Target, a helix-turn-helix transcriptional regulator from Arthrobacter: MKEGLMVGTMMAPRDVAELYGVTSQELAQWRRANFGPPYFTLGRNTVRYDSGDIEDWFNDPANGYLHDYPVGR

Starting design, a 90-residue minibinder: SMDEMVEIMINMVAAVLVVKRKEGGDPNPTIGYDEETARLFLEVAKAYGVSPEQIKAVAKYLSERESDEMPDSVKILLRLLRVVERVLAQ

A model of the two together, with the target as the first chain:
Amino acid sequence: MKEGLMVGTMMAPRDVAELYGVTSQELAQWRRANFGPPYFTLGRNTVRYDSGDIEDWFNDPANGYLHDYPVGR
Amino acid sequence: SMDEMVEIMINMVAAVLVVKRKEGGDPNPTIGYDEETARLFLEVAKAYGVSPEQIKAVAKYLSERESDEMPDSVKILLRLLRVVERVLAQ
């Protein structure tokens, strides 16, 4: 077993959009509204999501009702 | 390719922020250009399977192409990699 850092895959907004059936525009609107999955910024224009945070957010029942995404995934 | 490695390393910079938030307890972390952040980047590099040799190669590649038109994320990466190189030289 490796000791050290446990990091998930980092996802750009387009990666999140493709995997969870949302749009990058929706993700940006959520960020402006202080809503949606936790994220990190690098400079002015680069956003990254931790894949674990994304999975936890979209799988949380409290959040599933806020966006229609494909049933039966 | 070098551009693919740059993208991987931008993700590694973001992974440093994940570590700072989740292990350091900083809710709004920023990239610092200090030796502690550089050592953390090196730990992330080990997890990603990225060697010091690849780090030096990307730093050289970006330095040769440095311009004001460079995206902010790439400028941040290059600045951090220069600190990483100082740490590696110790």

The site combined the target's strand residues Phe40, Leu42, Thr46 and Arg48 with an N-terminal loop bearing Leu5 and Met10 and an acidic patch at Asp50 and Asp53. The binder's first helix lay across this surface, its second met the loop, and its fourth sat near target Gly43. Every structure and binding outcome here was computed, and none was measured.

Replacements always refer to binder positions. Each trial was compared with the parent, the best design up to that point.

## Trial 1

With leucine in place of Asn11, valine in place of Ala14 and tyrosine in place of Ser73, the predicted interface became far weaker. In the parent, Asn11 hydrogen-bonded to target Arg48, Ala14 rested against target Met10 and Arg48, and Ser73 hydrogen-bonded to target Thr46. The variant could not be placed reliably, so crowding and lost hydrogen bonds were only possible causes.

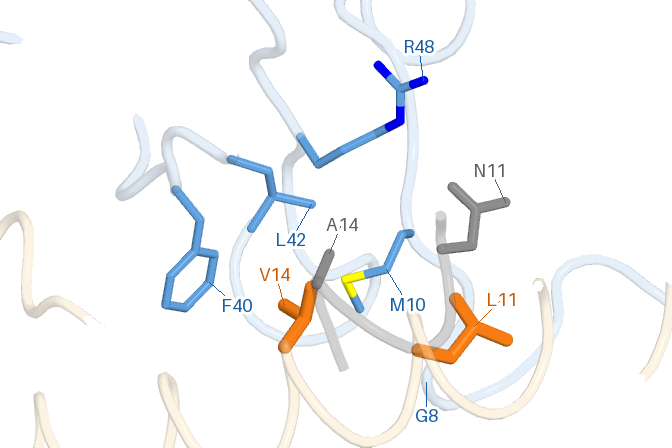
Valine in place of Ala14 and leucine in place of Asn11 near target Met10 and Arg48, with old side chains gray, new ones orange and target residues blue. These views use one predicted model apiece and draw its polar contacts as dashes; some don't hold up in repeat predictions, and the text doesn't count them.

## Trial 2

Lysine in place of Asn28, glutamine in place of Ala47 and glutamate in place of Asp72 improved predicted affinity, and all were carried forward. On the second helix, Ala47 had only grazed target Leu5, whereas the longer glutamine lay against it and hydrogen-bonded to the target backbone at Leu5 and Val7. Glu72 kept aspartate's contacts with target Gly43 and Arg44, and Lys28, in a loop, found no lasting partner.

Elsewhere, binder Arg21 traded a backbone hydrogen bond at target Tyr39 for a salt bridge with target Asp53, and binder Pro29 met target Phe40. The glutamine plausibly helped, but its effect was not isolated.

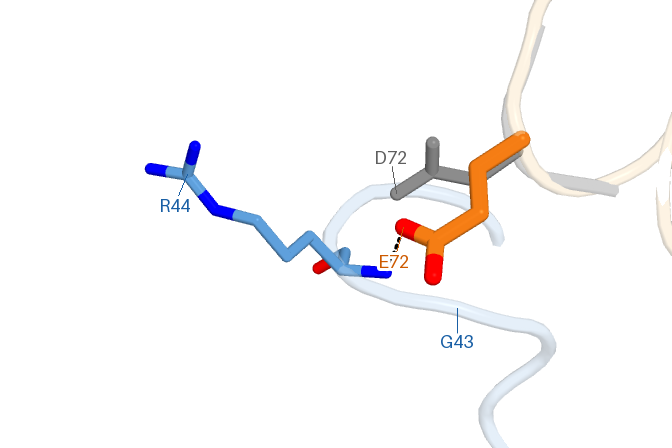
Glutamate in place of Asp72 near target Gly43 and Arg44.

## Trial 3

Tyrosine in place of Asn11, glutamate in place of Arg21 and tyrosine in place of Ser73 seemed to leave predicted affinity far lower. No dependable binding mode emerged. Glutamate would put a negative charge where arginine had paired with target Asp53, and the tyrosines may have been too large to preserve hydrogen bonds to target Arg48 and Thr46.

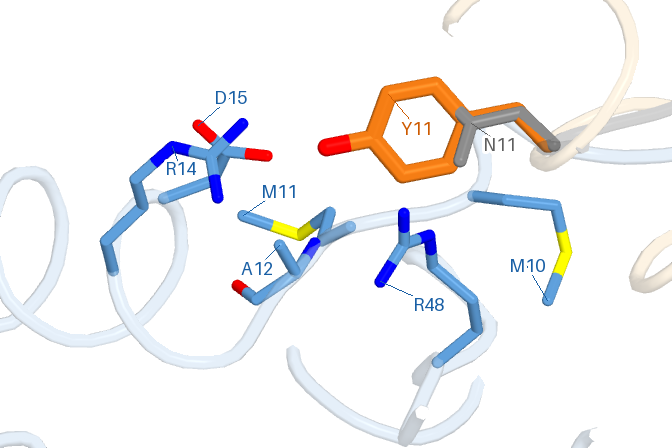
Tyrosine in place of Asn11, overlaid on the parent's pose, near target Met10 and Arg48.

## Trial 4

The variant with valine in place of Glu7, methionine in place of Leu17 and alanine in place of Glu43 was expected to bind far worse. Binder position 7 lost its salt bridge with target Arg48, and binder Gln47 lost its hydrogen bond to target Val7. These losses may have outweighed Met17 reaching target Leu42 as well as Phe40. Position 43 remained marginal.

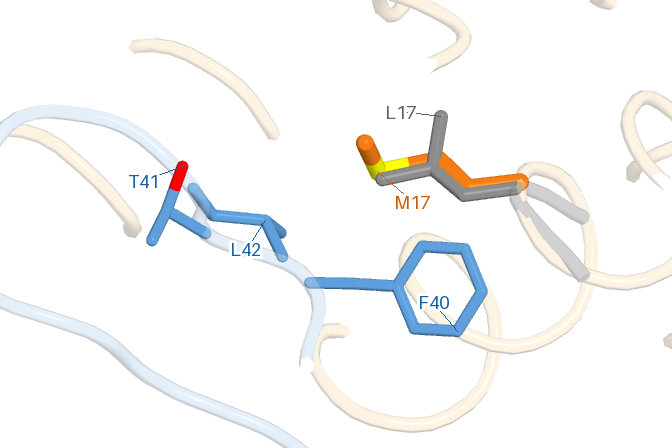
Methionine in place of Leu17 near target Phe40 and Leu42.

## Trial 5

For threonine in place of Ile8, arginine in place of Lys22 and threonine in place of Gly24, the computed verdict was an improved binder, which became the parent. Late in the first helix, Lys22 had only brushed target Met6, while arginine hydrogen-bonded to its backbone. Positions 8 and 24 made no consistent contact before or after, and binder Gln47 let go of target Leu5. The new bond was the visible gain, but the threonines could have acted indirectly.

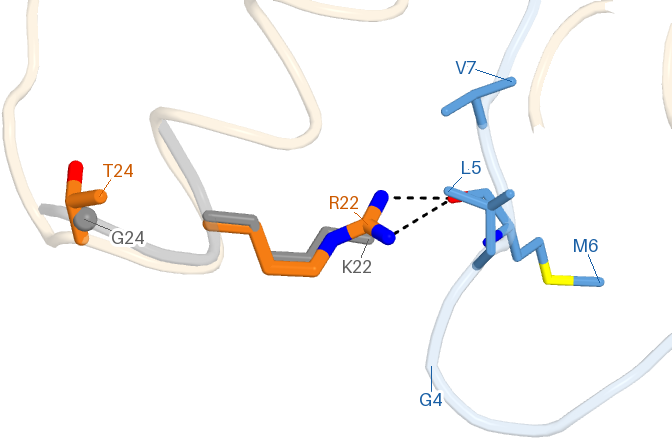
Arginine in place of Lys22 and threonine in place of Gly24, with target Gly4 through Val7.

## Trial 6

With tryptophan in place of Asn11, lysine in place of Val44 and glutamate in place of Tyr48, the modelled interface became far weaker. The binder had no convincing placement. Tryptophan may not have fitted beside target Met10 and Arg48, and the other replacements put charges where the second helix had skimmed the target's largely nonpolar N-terminal loop.

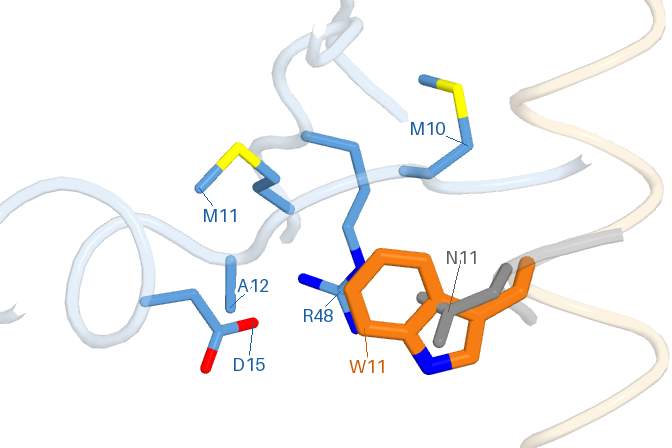
Tryptophan in place of Asn11 near target Met10 and Arg48.

## Trial 7

Methionine in place of both Val13 and Val19, with valine in place of Glu43, brought little change in predicted affinity, and the parent was kept. Met13 still lay against target Leu42. Met19 gave up target Leu5 and only grazed target Val7, while position 43 lost an already faint contact. New packing of binder Val18 and Arg22 against target Val7 may have compensated.

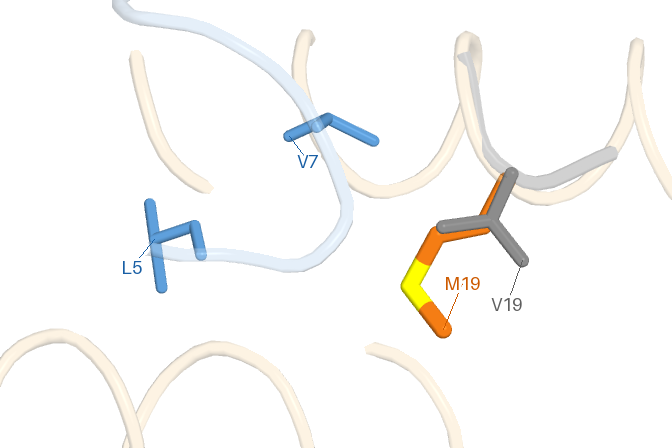
Methionine in place of Val19 near target Leu5 and Val7.

## Trial 8

Isoleucine in place of Leu17, proline in place of Arg22 and aspartate in place of Glu43 appeared to leave computed affinity far lower. Leu17 had rested on target Phe40 and Arg22 had bonded to target Met6, but the new complex was too uncertain to read. Proline lacks a backbone amide hydrogen and may have disrupted the first helix.

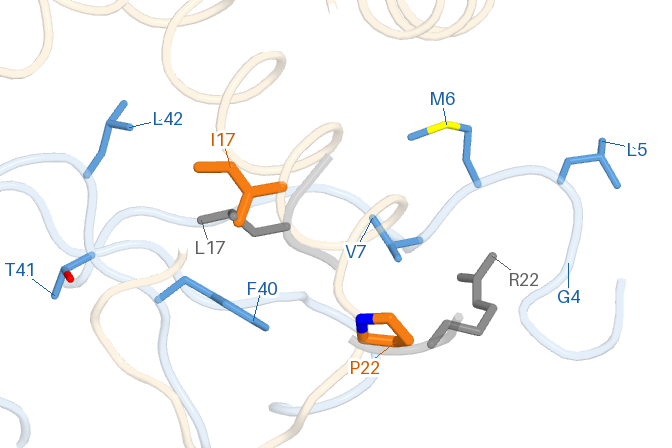
Isoleucine in place of Leu17 and proline in place of Arg22, with target Met6 and Phe40.

## Trial 9

The variant with glutamate in place of Ile10, glutamine in place of Ala14 and alanine in place of Val44 was predicted to bind far worse. It adopted no reliable pose. Glutamine may have overfilled alanine's space against target Met10 and Arg48, while glutamate brought a charge near nonpolar target Leu42.

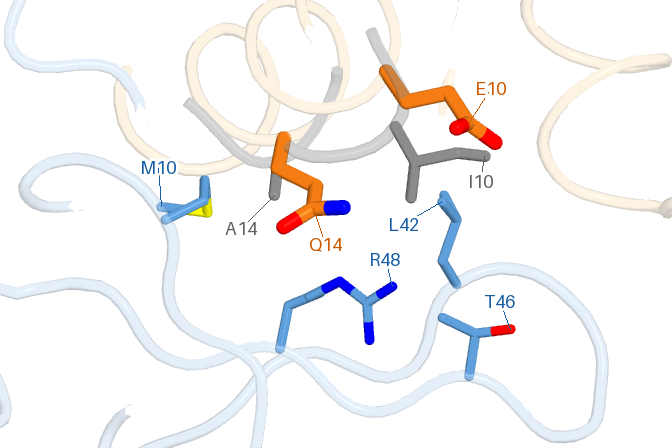
Glutamine in place of Ala14 and glutamate in place of Ile10, with target Met10, Leu42 and Arg48.

## Trial 10

For tryptophan in place of both Val13 and Ile76, with threonine in place of Ala15, the computed verdict was a greatly impaired binder. Trp13 stayed on target Leu42, but Trp76, on the fourth helix, lost it. Thr15 retained target Val7 but not Met10, and binder Gln47 lost its hydrogen bond to the target loop. The added bulk may have prevented close seating.

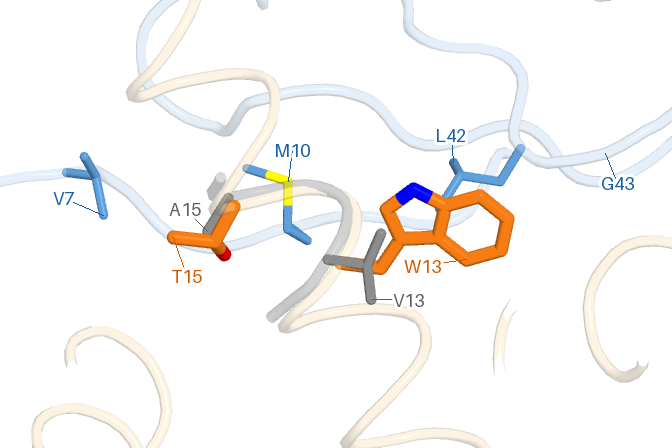
Threonine in place of Ala15 and tryptophan in place of Val13, with target Val7, Met10 and Leu42.

## Trial 11

With valine in place of Ile10 and tyrosine in place of both Ala14 and Glu72, the predicted interface became far weaker. Tyr14 reached further than alanine, touching target Phe40 through Leu42 and hydrogen-bonding to the latter's backbone. However, position 72 lost its hydrogen bond and salt bridge with target Arg44. Binder Glu7 and Ser73 also lost their bonds to target Arg48 and Thr46, respectively. Broader packing apparently could not repay those polar losses.

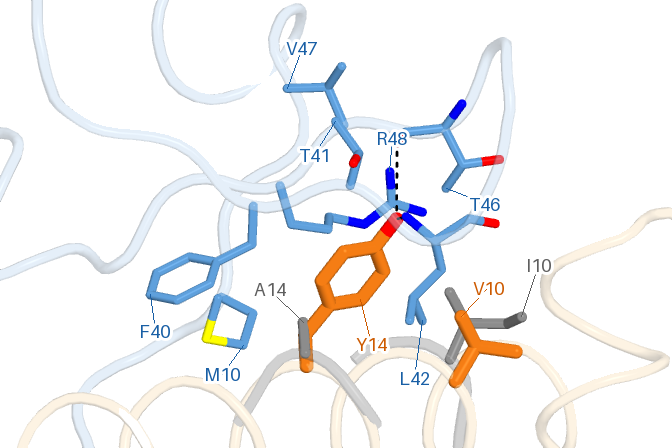
Tyrosine in place of Ala14 and valine in place of Ile10, with target Met10, Phe40, Leu42 and Arg48.

## Trial 12

Tryptophan in place of both Arg21 and Arg22, with serine in place of Lys28, brought a steep decline in predicted affinity. No trustworthy complex resulted. Tryptophan could not reproduce Arg21's salt bridge with target Asp53, and removing so much positive charge probably suited the acidic patch poorly.

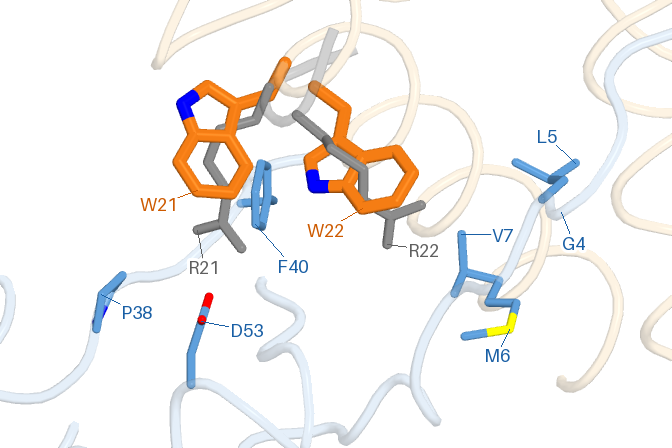
Tryptophan in place of Arg21 and Arg22, with target Met6, Phe40 and Asp53.

## Trial 13

Proline in place of Val13, asparagine in place of Arg21 and threonine in place of Ile76 seemed to leave modelled affinity lower. Asn21 kept target Phe40 but lost the salt bridge to Asp53, and Thr76 scarcely reached target Leu42. Pro13 still touched that leucine but may have distorted the first helix, where Glu7 lost target Arg48. A new salt bridge from binder Arg22 to target Asp50 apparently did not compensate.

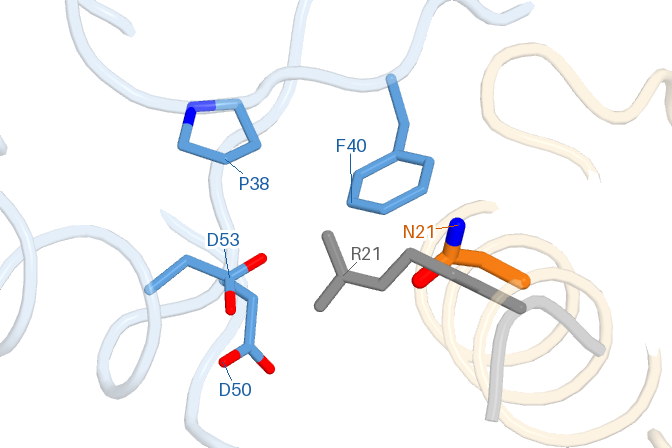
Asparagine in place of Arg21 near target Phe40, Asp50 and Asp53.

## Trial 14

The variant with alanine in place of Leu17, leucine in place of Val19 and tryptophan in place of Pro29 was expected to bind worse. Leu19 added contact with target Val7, and Ala17 still touched target Phe40. However, Trp29 only skimmed that ring, binder Val18 left it, and binder Arg21 lost its salt bridge. A looser hold around target Phe40 was a plausible cause.

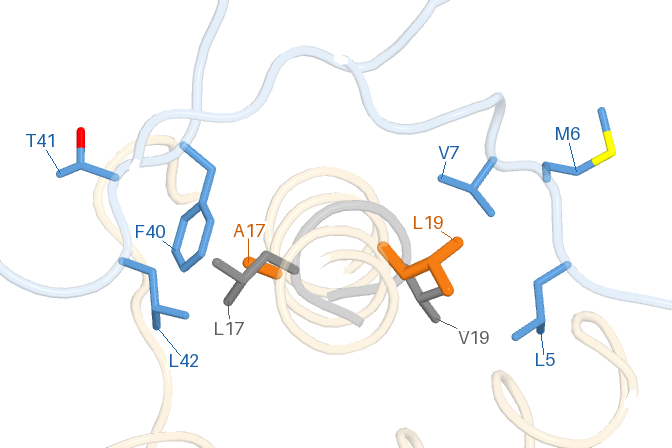
Leucine in place of Val19 and alanine in place of Leu17, with target Leu5, Val7 and Phe40.

## Trial 15

For leucine in place of Arg22, arginine in place of Gln47 and aspartate in place of Glu72, the computed verdict was a roughly equivalent binder, and the parent stayed. Leu22 lost the hydrogen bond to target Met6, and Arg47 bonded to the target backbone at Leu5 instead of Val7. Asp72 preserved glutamate's contacts, suggesting that either acid suited target Arg44.

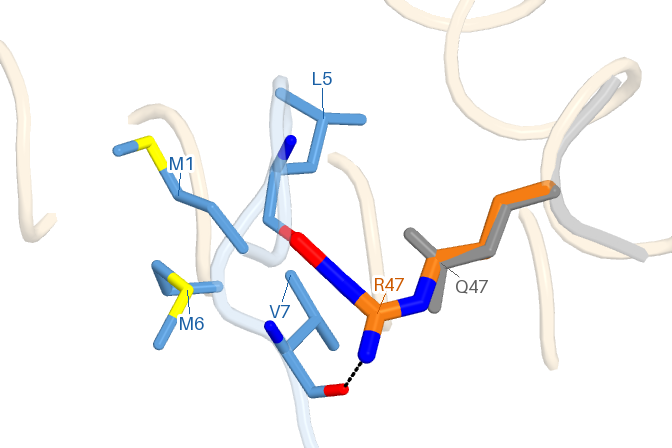
Arginine in place of Gln47 near target Leu5, Met6 and Val7.

## Trial 16

With glycine in place of Glu7, asparagine in place of Ser73 and valine in place of Ile76, the predicted interface became weaker. Asn73 maintained the hydrogen bond to target Thr46. Likelier costs were the lost salt bridge to target Arg48 and the shorter Val76 no longer reaching target Leu42.

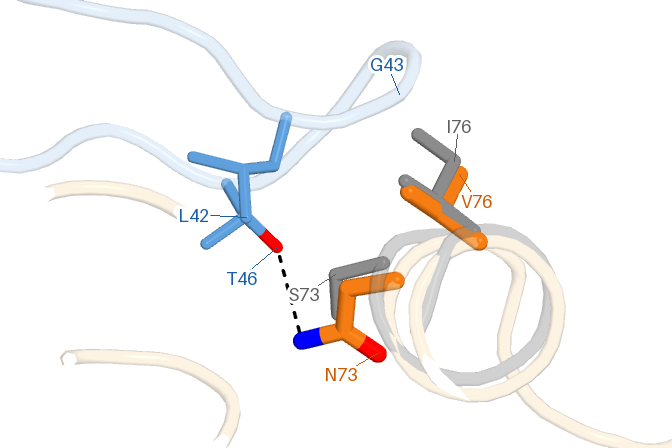
Asparagine in place of Ser73 and valine in place of Ile76, with target Leu42, Gly43 and Thr46.

## Trial 17

Leucine in place of Ala15, tyrosine in place of Pro29 and aspartate in place of Glu43 sharply reduced predicted affinity. Leu15 kept target Met10 but lost Val7, Tyr29 left target Phe40, and Asp43 had no steady partner. Binder Arg21 and Arg22 also lost their bonds to target Asp53 and Met6, suggesting that the larger side chains had shifted that end of the first helix.

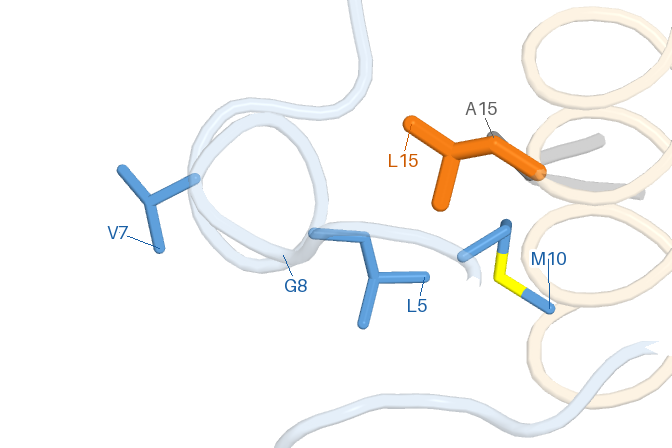
Leucine in place of Ala15 near target Val7 and Met10.

## Trial 18

Aspartate in place of Asn11, alanine in place of Arg22 and leucine in place of Glu23 appeared to leave predicted affinity about where it was, and none was adopted. Asp11, close to asparagine in size, stayed against target Met10 and formed a salt bridge with target Arg48. Ala22 lost target Met6, and position 23 remained off the interface. Either the salt bridge offset that loss or both mattered little.

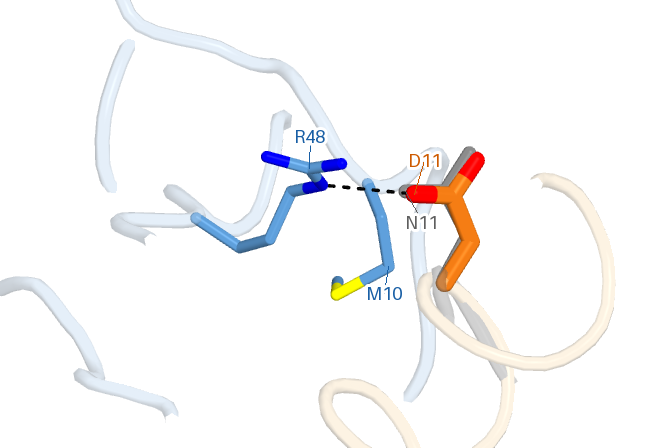
Aspartate in place of Asn11 near target Met10 and Arg48.

## The final design

The best design came from trial 5 and was predicted to bind far better than the start, with a confidently modelled interface. It carried Lys28, Gln47 and Glu72 from trial 2, together with Thr8, Arg22 and Thr24.

Final sequence: SMDEMVETMINMVAAVLVVKRRETGDPKPTIGYDEETARLFLEVAKQYGVSPEQIKAVAKYLSERESDEMPESVKILLRLLRVVERVLAQ

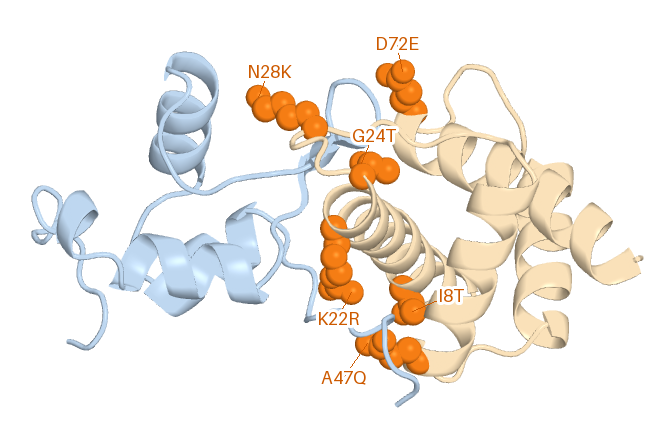
The final complex, with the target pale blue, the binder pale orange and side chains that differ from the start as orange spheres.

## What the target wants

Because replacements came in groups, preferences at single positions are inferences. The predictions favored a closely seated, nonpolar face on the first helix: small Ala14 and Ala15 against target Met10, Leu17 and Val18 against target Phe40, and Val13 against target Leu42. Binder Pro29 and Ile76 completed the packing on target Phe40 and Leu42, respectively.

Around that core, they favored matched polar groups. Binder Glu7 and asparagine or aspartate at 11 served target Arg48, binder Arg21 paired with target Asp53, an acid at 72 met target Arg44, and a small hydrogen-bonding residue at 73 met target Thr46. Long polar side chains at binder positions 47 and 22 reached the backbone of the target's N-terminal loop, although variants with leucine or alanine at 22 held level.

The predictions disfavored designs with bulkier residues at binder positions 11, 14, 15 or 29, tyrosine at 73, proline in the first helix, or loss of Glu7, Arg21 or Ile76. Extra packing did not rescue designs that gave up the surrounding salt bridges.